# Substitutions in a minibinder against an MBL fold metallo-hydrolase

The target was an MBL fold metallo-hydrolase from Chloroflexota.

Target sequence: MLREFQSRVVDRARITALPAYSTSSAVHARENGGLGFLISVNLFDVLYVGDTEVTPEMQRVSPDIAILPIDGNGTMSVEVAAQYVVETRPRYVIPCNWGAGGITAADVDRFKTLVGDRAIVHVPPQPK

Starting binder sequence: SNAFKNRMLKQLKKILEEVLELREKPIFRSDYSEERKKRIMELIRNLKEMYWELRFLIEDSEDSEEDRAKIIKKKIEIIKELIKLKKEVNN

Co-folded model of the target and the binder:
């Protein structure tokens, strides 16, 4: 079991668990033990932040691929997620937690606009 | 054989492991100033680029004095940058 700030090497990947939480809402409270993951292969970094607001821990990571929530329900809003991209400068961003709960394709388009050419925004098909 | 290549790849692997360790535990603390966090992020970004540049230099090298000199120069640049990262993380 991987806990916060613990790392494991699995095959050629180093996987580090990071806390994922909200302080502005009870939806993803810190005590729930939610996690994000930093996955590194030869310093190529994929950051899955989990269901989280922007935390001090994730601001110190400079990922190559960032997987970010944009739903704003105890997570990042579109604007907050776009600002994270501006600050940490990933090459690729994958927005998640949209398509339900009032977050629509228009919100994703707004995210793309705010990010601009600072990163490639890849929007996967939404699973049901 | 390519003993020089293998020695350089081993050294590069040790540098990679050190960068990963320095990045993960100490820098996730909340007590760093915003300016210090930005400096650490930039050092890590530079090291990532330098790592891949050096790796390509090593893998594509021919066994020539010119190629060996390029590799040694880039390795020294990485070590200098790594020393800066250690200072920022540990100070």
């Amino acid at each position: 079991m991987l806990r916060e700030f613990q790392s494991r090497v699995v095959d050629r990947a180093r996987i580090t668990a990071l806390p994922a939480y909200s302080t502005s809402s009870a939806v993803h409270a810190r005590e729930n033990g939610g996690l994000g993951f930093l996955i590194s292969v030869n310093l190529f970094d994929v950051l899955y932040v989990g269901d989280t607001e922007v935390t001090p821990e994730m601001q110190r990571v400079s990922p190559d691929i960032a997987i970010l929530p944009i739903d704003g329900n105890g997570t990042m809003s579109v604007e907050v997620a776009a600002q994270y991209v501006v600050e940490t400068r990933p090459r690729y961003v994958i927005p998640c937690n949209w398509g339900a709960g009032g977050i629509t394709a228009a919100d994703v388009d707004r995210f793309k606009t705010l990010v601009g050419d600072r990163a490639i925004v890849h929007v996967p098909p939404q699973p049901k | 054989s390519n003993a020089f290549k293998n020695r350089m790849l081993k050294q590069l692997k040790k540098i990679l492991e050190e960068v990963l360790e320095l990045r993960e535990k100490p820098i996730f603390r909340s007590d760093y100033s915003e300016e210090r966090k930005k400096r650490i992020m930039e050092l890590i970004r530079n090291l990532k680029e330098m790592y891949w540049e050096l790796r390509f230099l090593i893998e594509d090298s021919e066994d020539s004095e010119e190629d060996r000199a390029k590799i040694i120069k880039k390795k020294i640049e990485i070590i200098k940058e790594l020393i800066k990262l250690k200072k920022e993380v540990n100070n």

Every structure and outcome here was computed, and none was measured in an experiment.

## Trial 1: Y51→V

The binder bearing Y51→V was predicted to engage the target about as tightly as the starting design. This substitution in helix 2 traded a large aromatic ring for a small branched side chain. Neither version had a reliable placement on the target, so there were no contacts to compare, and Y51 stayed.

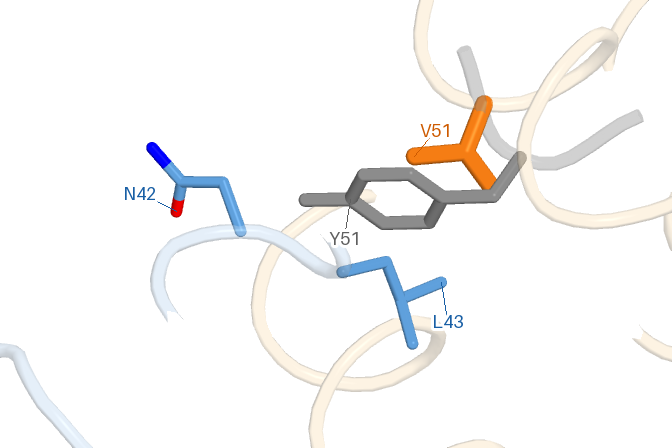
Y51→V near the target's N42 and L43, with the old side chain in gray, the new one in orange and target residues in blue. The close-ups each come from a single predicted structure, whose polar contacts are dashed; the text follows the consensus of the predictions, so the two can differ.

## Trial 2: E42→R

Incorporating E42→R left predicted affinity essentially unchanged. The substitution reversed a charge in helix 2, but the binder's position remained uncertain, so the tie said little about which charge suited the site. E42 was retained.

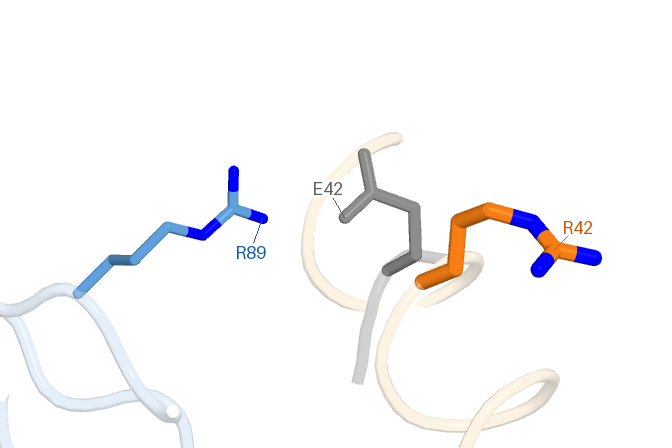
E42→R beside the target's R89.

## Trial 3: L20→I

With L20→I, predicted binding stayed about level. Moving a branch point in this helix 1 side chain preserved its size and hydrophobic character, and the complex remained poorly defined. The substitution was not kept.

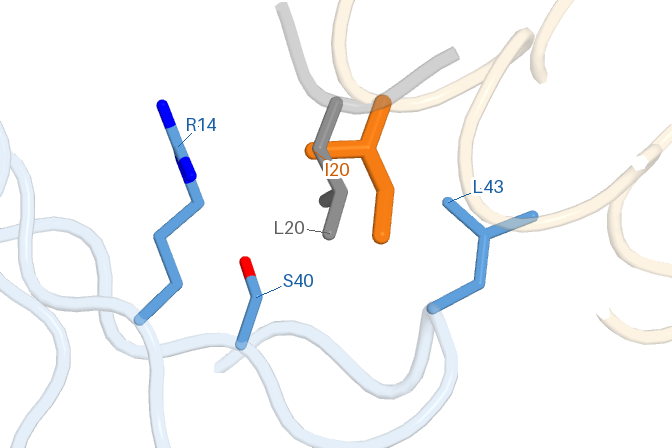
L20→I with the target's R14, S40 and L43.

## Trial 4: R23→E

R23→E rendered the binder less potent at binding the target, according to the prediction. It turned a positive charge in helix 1 into a negative one. Neither version docked convincingly, so no particular contact could account for the decline. R23 stayed.

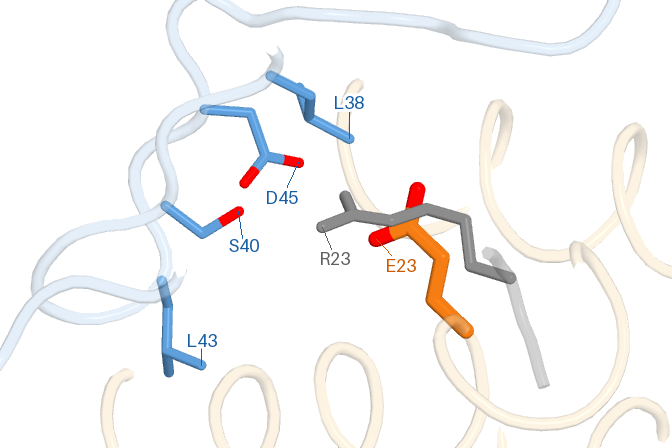
R23→E with the target's L38, S40, L43 and D45.

## Trial 5: K48→L

In a word, the predicted outcome of K48→L was worse. Leucine removed a charged, hydrogen-bonding tip from helix 2, but with both placements uncertain, the cause was unclear. The starting sequence remained the best design so far.

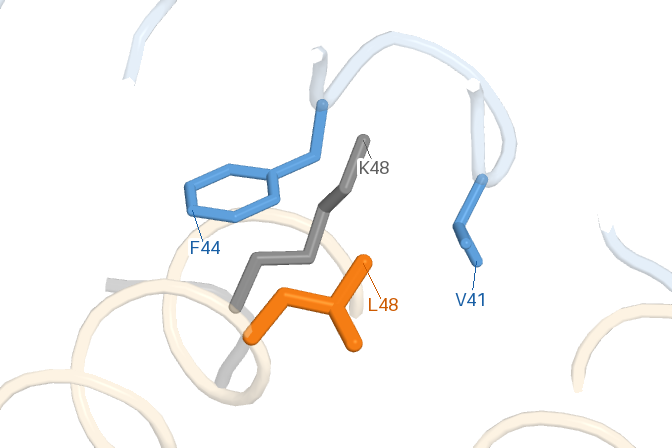
K48→L near the target's V41 and F44, with the old binder laid onto the new pose.

## Trial 6: L16→K

In this binder, L16→K boosted predicted binding. A credible complex emerged, in which K16 of helix 1 rested against the target's loop residues N42 and L43. Lysine has a long hydrocarbon stem and a polar tip, which may have suited this pairing of a hydrophobic and a polar residue better than leucine did. The substitution was carried forward.

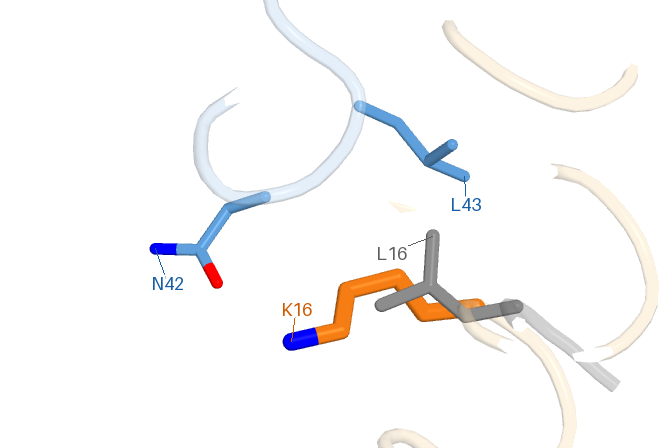
L16→K beside the target's N42 and L43.

## Trial 7: R29→Q

The binder bearing R29→Q was predicted to engage the target more tightly than the best design so far. This loop position hydrogen-bonded to the target's R60 through its backbone both before and after, so its own contacts did not explain the gain.

Elsewhere, the binder's F28 began to pack against the target's T16, and its M41 against the target's T88. Shedding a positive charge in the vicinity of R60 may have let the binder settle closer. Q29 was kept.

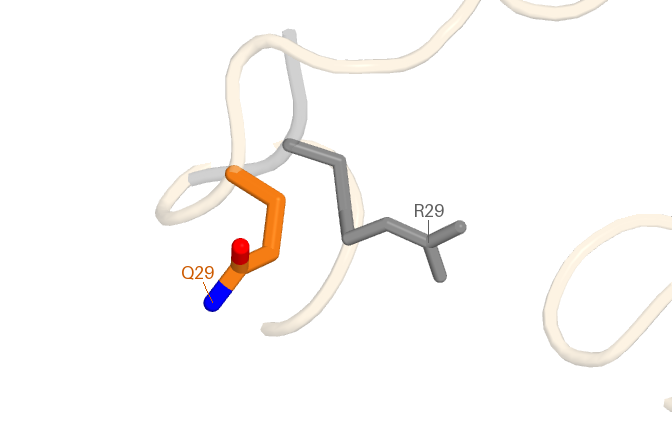
R29→Q, with no target residue close enough to be drawn.

## Trial 8: I27→T

Incorporating I27→T sharply reduced predicted affinity. In helix 1, I27 had packed against the target's R60 and V61, whereas the threonine variant had no dependable placement at all. Threonine is smaller and carries a hydroxyl, probably a poor match for valine and the hydrocarbon stem of arginine. I27 was retained.

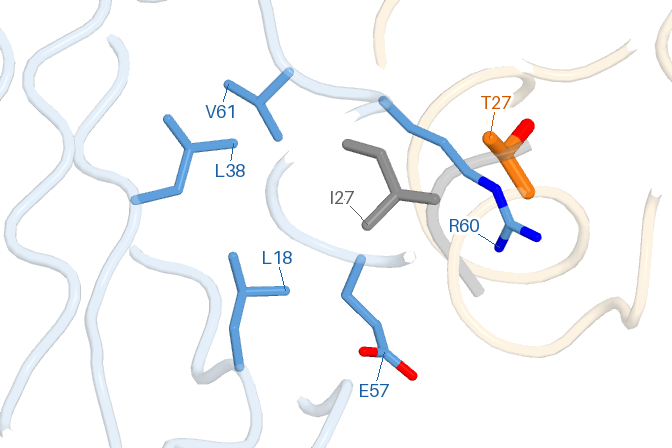
I27→T among the target's L18, L38, E57, R60 and V61.

## Trial 9: I27→V

With I27→V, predicted binding went down. Isoleucine's packing against the target's R60 and V61 gave way to glancing contacts with those residues and with L18 and E57. Valine is hydrophobic but one carbon shorter, which suggested that reach mattered here as well as nonpolar character. Isoleucine stayed.

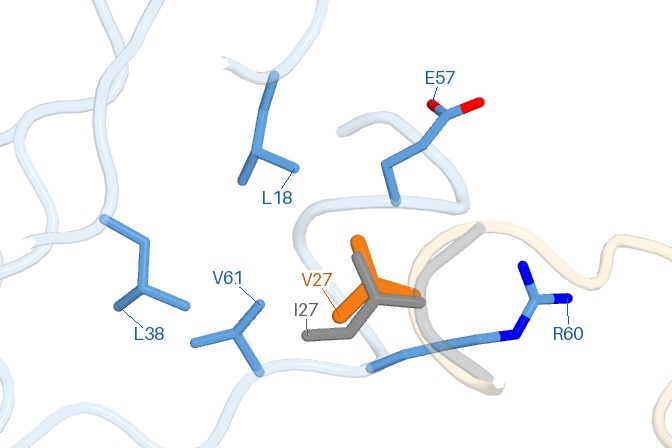
I27→V with the target's L18, L38, E57, R60 and V61.

## Trial 10: R45→Y

R45→Y was predicted to make the binder less potent at binding the target. From helix 2, R45 had packed against the target's S62 and R89 and hydrogen-bonded to S62 and the backbone of T88. Tyrosine made no lasting contact. The reach and hydrogen bonds of arginine apparently outweighed the cost of lying near the positive R89, and R45 was kept.

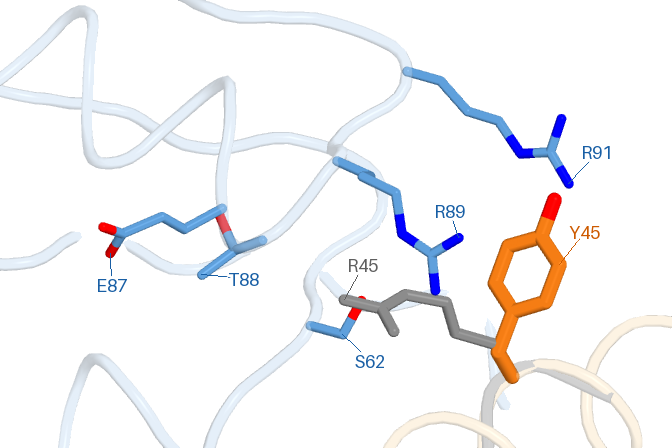
R45→Y with the target's S62, E87, T88, R89 and R91.

## Trial 11: K48→E

The prediction for K48→E could be summed up as much worse. The binder's K48 had formed salt bridges with the target's D45 and D64, hydrogen-bonded to the backbone of S62 and packed against L43. With glutamate, the binder no longer docked reliably. A negative charge facing two aspartates probably turned attraction into repulsion, and the substitution was discarded.

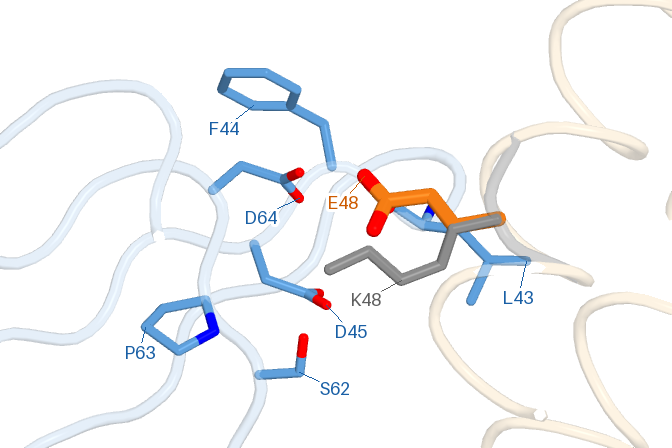
K48→E with the target's L43, F44, D45, S62, P63 and D64, the variant laid onto the earlier design's pose.

## Trial 12: L20→Y

In this binder, L20→Y strengthened predicted binding. Leucine had packed against the target's R14 and L43. Tyrosine preserved both contacts, reached S40 and hydrogen-bonded to the backbone of N42 and L43. Two neighbors in helix 1 also gained hydrogen bonds, K16 to the target's N42 and R23 to its S40.

A ring tipped with a hydroxyl seemed to fit a site offering both a surface to lie on and free backbone groups. Y20 was carried forward.

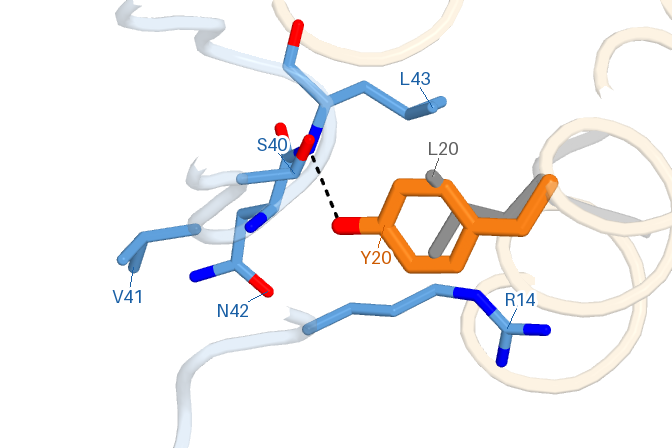
L20→Y with the target's R14, S40, V41, N42 and L43.

## Trial 13: R45→E

The binder bearing R45→E was predicted to engage the target far less tightly than the best design so far. Glutamate only grazed the target's S62, giving up arginine's hydrogen bonds and packing, and the binder's E42 lost its salt bridge to the target's R89.

An acid might have looked attractive near R89, but it formed no salt bridge there. Like tyrosine, it apparently could not replace arginine's long reach and hydrogen-bond donors. R45 stayed.

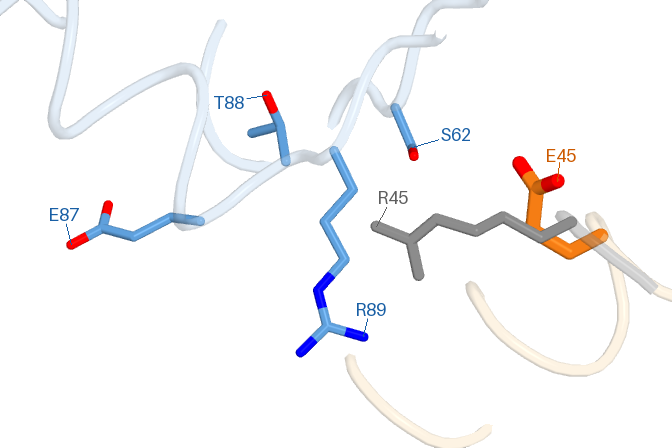
R45→E with the target's S62, E87, T88 and R89.

## Trial 14: I27→K

Incorporating I27→K greatly lowered predicted affinity. I27 had packed against the target's R60 and V61 and made a backbone hydrogen bond to R60, while lysine merely brushed R60. The binder also lost the hydrogen bonds from Y20 to the target's N42 and from Q29 to its R60, along with F28's packing on the target's T16.

Lysine had length, but its charge was probably unwelcome on a nonpolar patch beside an arginine. I27 was retained.

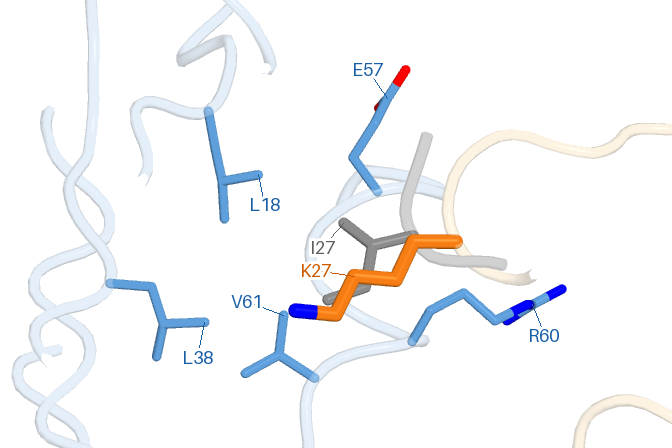
I27→K among the target's L18, L38, E57, R60 and V61.

## Trial 15: P26→F

With P26→F, predicted binding went up. Proline, in helix 1, had scarcely met the target's R60. Phenylalanine packed against it and made a backbone hydrogen bond to it, and the neighboring I27 gained contact with the target's E57. The binder's K37 no longer lay close to the like charge of R60, although its R45 lost the hydrogen bond to the backbone of the target's T88.

Aromatic rings pack well against arginine, and removing proline may also have let the backbone adjust. F26 was kept.

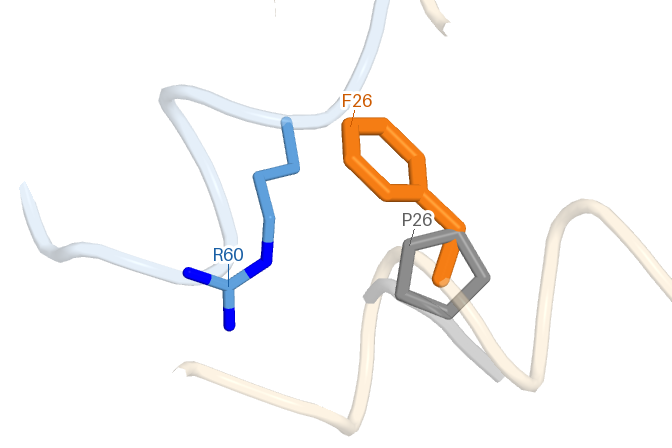
P26→F beside the target's R60.

## Trial 16: K37→R

K37→R rendered the binder more potent at binding the target, by prediction. In helix 2, lysine had only packed against the target's R60. Arginine did so too, while adding a salt bridge to E87 and a hydrogen bond to the backbone of Q59. The binder's I27 also gained packing against the target's L18, and its M41 against Q59 and S62.

Since the charge was unchanged, the benefit probably came from arginine's broad tip, which can serve several partners at once. R37 was carried forward.

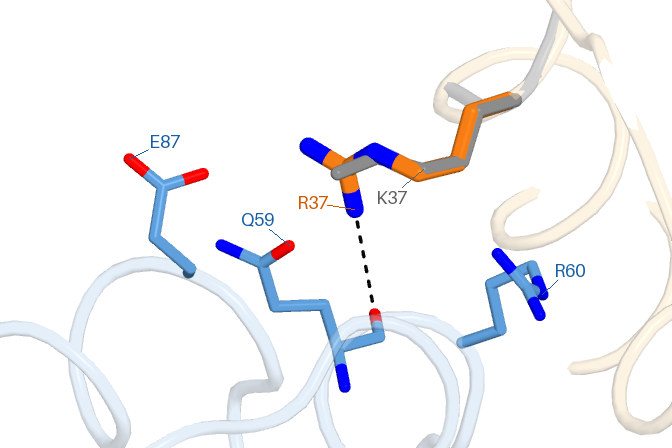
K37→R with the target's Q59, R60 and E87.

## Trial 17: K48→Y

In a word, the forecast for K48→Y was worse. Tyrosine still packed against the target's L43, and it packed against and hydrogen-bonded to D45. However, lysine's salt bridges to D45 and D64 disappeared, as did its bond to the backbone of S62.

Elsewhere, the binder's R23 gained contact with the target's L38 but lay near the positive R14, while the binder's I27 and M41 lost packing on L18 and T88, respectively. Together with the leucine and glutamate results, this suggested a need for positive charge. K48 stayed.

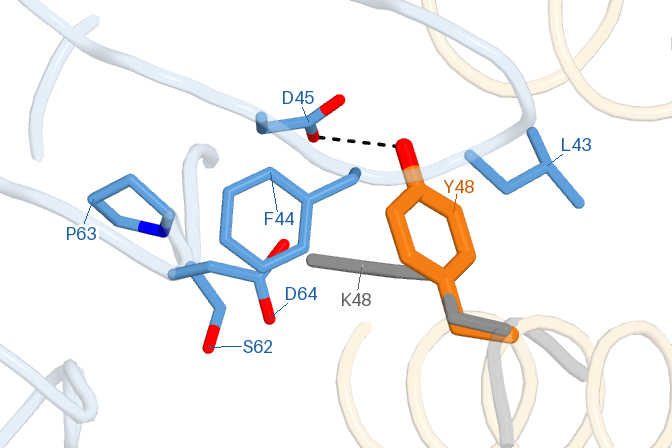
K48→Y with the target's L43, F44, D45, S62, P63 and D64.

## Trial 18: E24→D

In this binder, E24→D weakened predicted binding. Both acids, in helix 1, hydrogen-bonded to the target's S7 and T16 and formed a salt bridge with R14, so the differences lay elsewhere. The binder's M41 lost its packing on the target's S62, and its R45 lost a hydrogen bond to the same serine. The binder's R23 again met the target's L38 and approached R14.

The shorter aspartate may have preserved its own contacts by pulling the binder slightly out of position. E24 was retained.

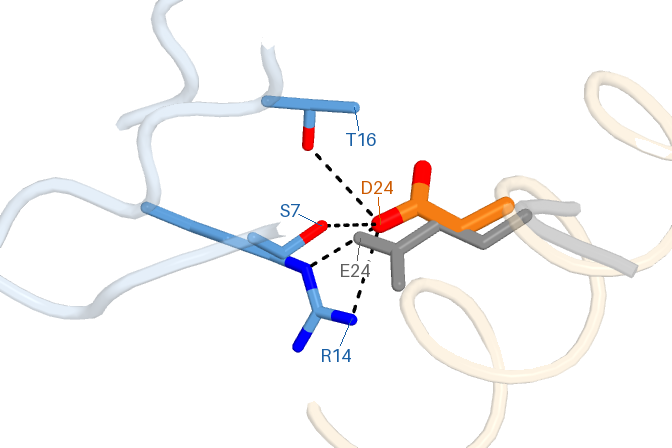
E24→D with the target's S7, R14 and T16.

## Trial 19: Y20→F

The binder bearing Y20→F was predicted to engage the target much less tightly than the best design so far. Phenylalanine packed against the same target residues, R14, S40 and L43, but lacked the hydrogen bonds to the backbone of N42 and L43. The binder's I27 and M41 also lost contact with the target's L18 and Q59, respectively.

Because only a hydroxyl had been removed, that group appeared central to tyrosine's advantage. Y20 stayed.

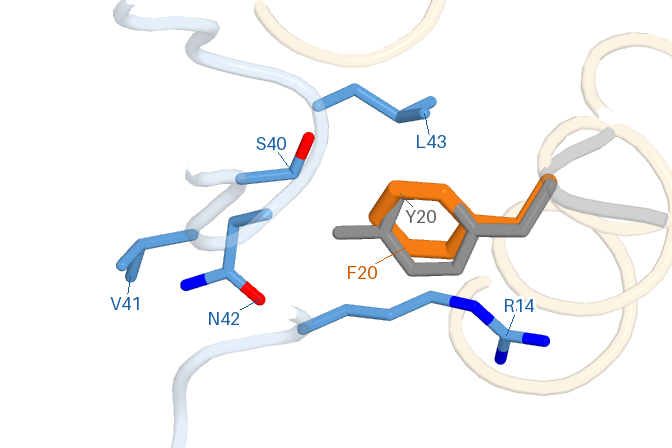
Y20→F with the target's R14, S40, V41, N42 and L43.

## The final design

The best design overall came from trial 16 and combined L16→K, L20→Y, P26→F, R29→Q and K37→R. It was predicted to bind far better than the starting design, with a confidently modelled interface.

Final binder sequence: SNAFKNRMLKQLKKIKEEVYELREKFIFQSDYSEERRKRIMELIRNLKEMYWELRFLIEDSEDSEEDRAKIIKKKIEIIKELIKLKKEVNN

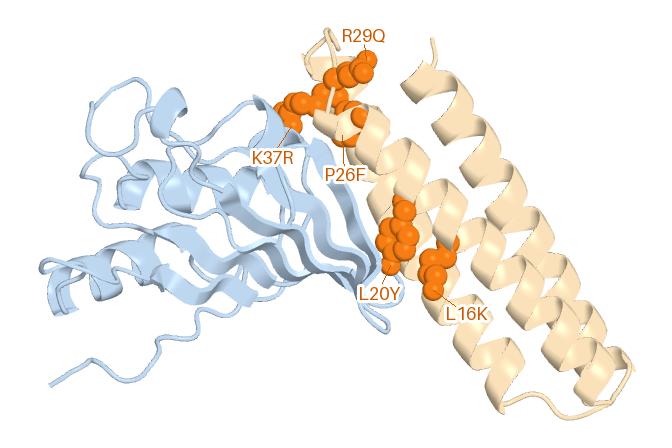
The whole final complex, with the target in pale blue, the binder in pale orange and the side chains that differ from the start as orange spheres.

## What this target wants from a binder

Along helix 1, the predictions favored lysine at binder position 16 against the target's N42 and L43, and tyrosine at 20, with its hydroxyl available to that loop's backbone. Full-length glutamate suited position 24, facing the target's S7, R14 and T16. Around the target's R60, they favored phenylalanine at 26 and isoleucine at 27, which also covered L18 and V61. Glutamine was preferred to arginine in the following loop at 29.

Long, positive side chains were favored at several polar sites. The binder's R23 met the target's S40 and D45. In helix 2, R37 reached the target's Q59 and E87, R45 reached S62, and K48 bridged D45 and D64.

Other modelled contacts were less well tested. The binder's V19, F28 and M41 supplied packing, its E42 paired with the target's R89, and its Y51 and W52 leaned on the target's N42. Positions 19, 28, 41 and 52 were never varied, and 42 and 51 were varied only before the binder had a reliable placement.

The predictions argued against acids at binder positions 23, 45 and 48, against losing the charge at 48 or placing tyrosine at 45, and against smaller, polar or charged residues at 27. Even small trims were disfavored: removing one carbon at 24 or 27 lowered predicted binding, and removing the hydroxyl at 20 lowered it sharply.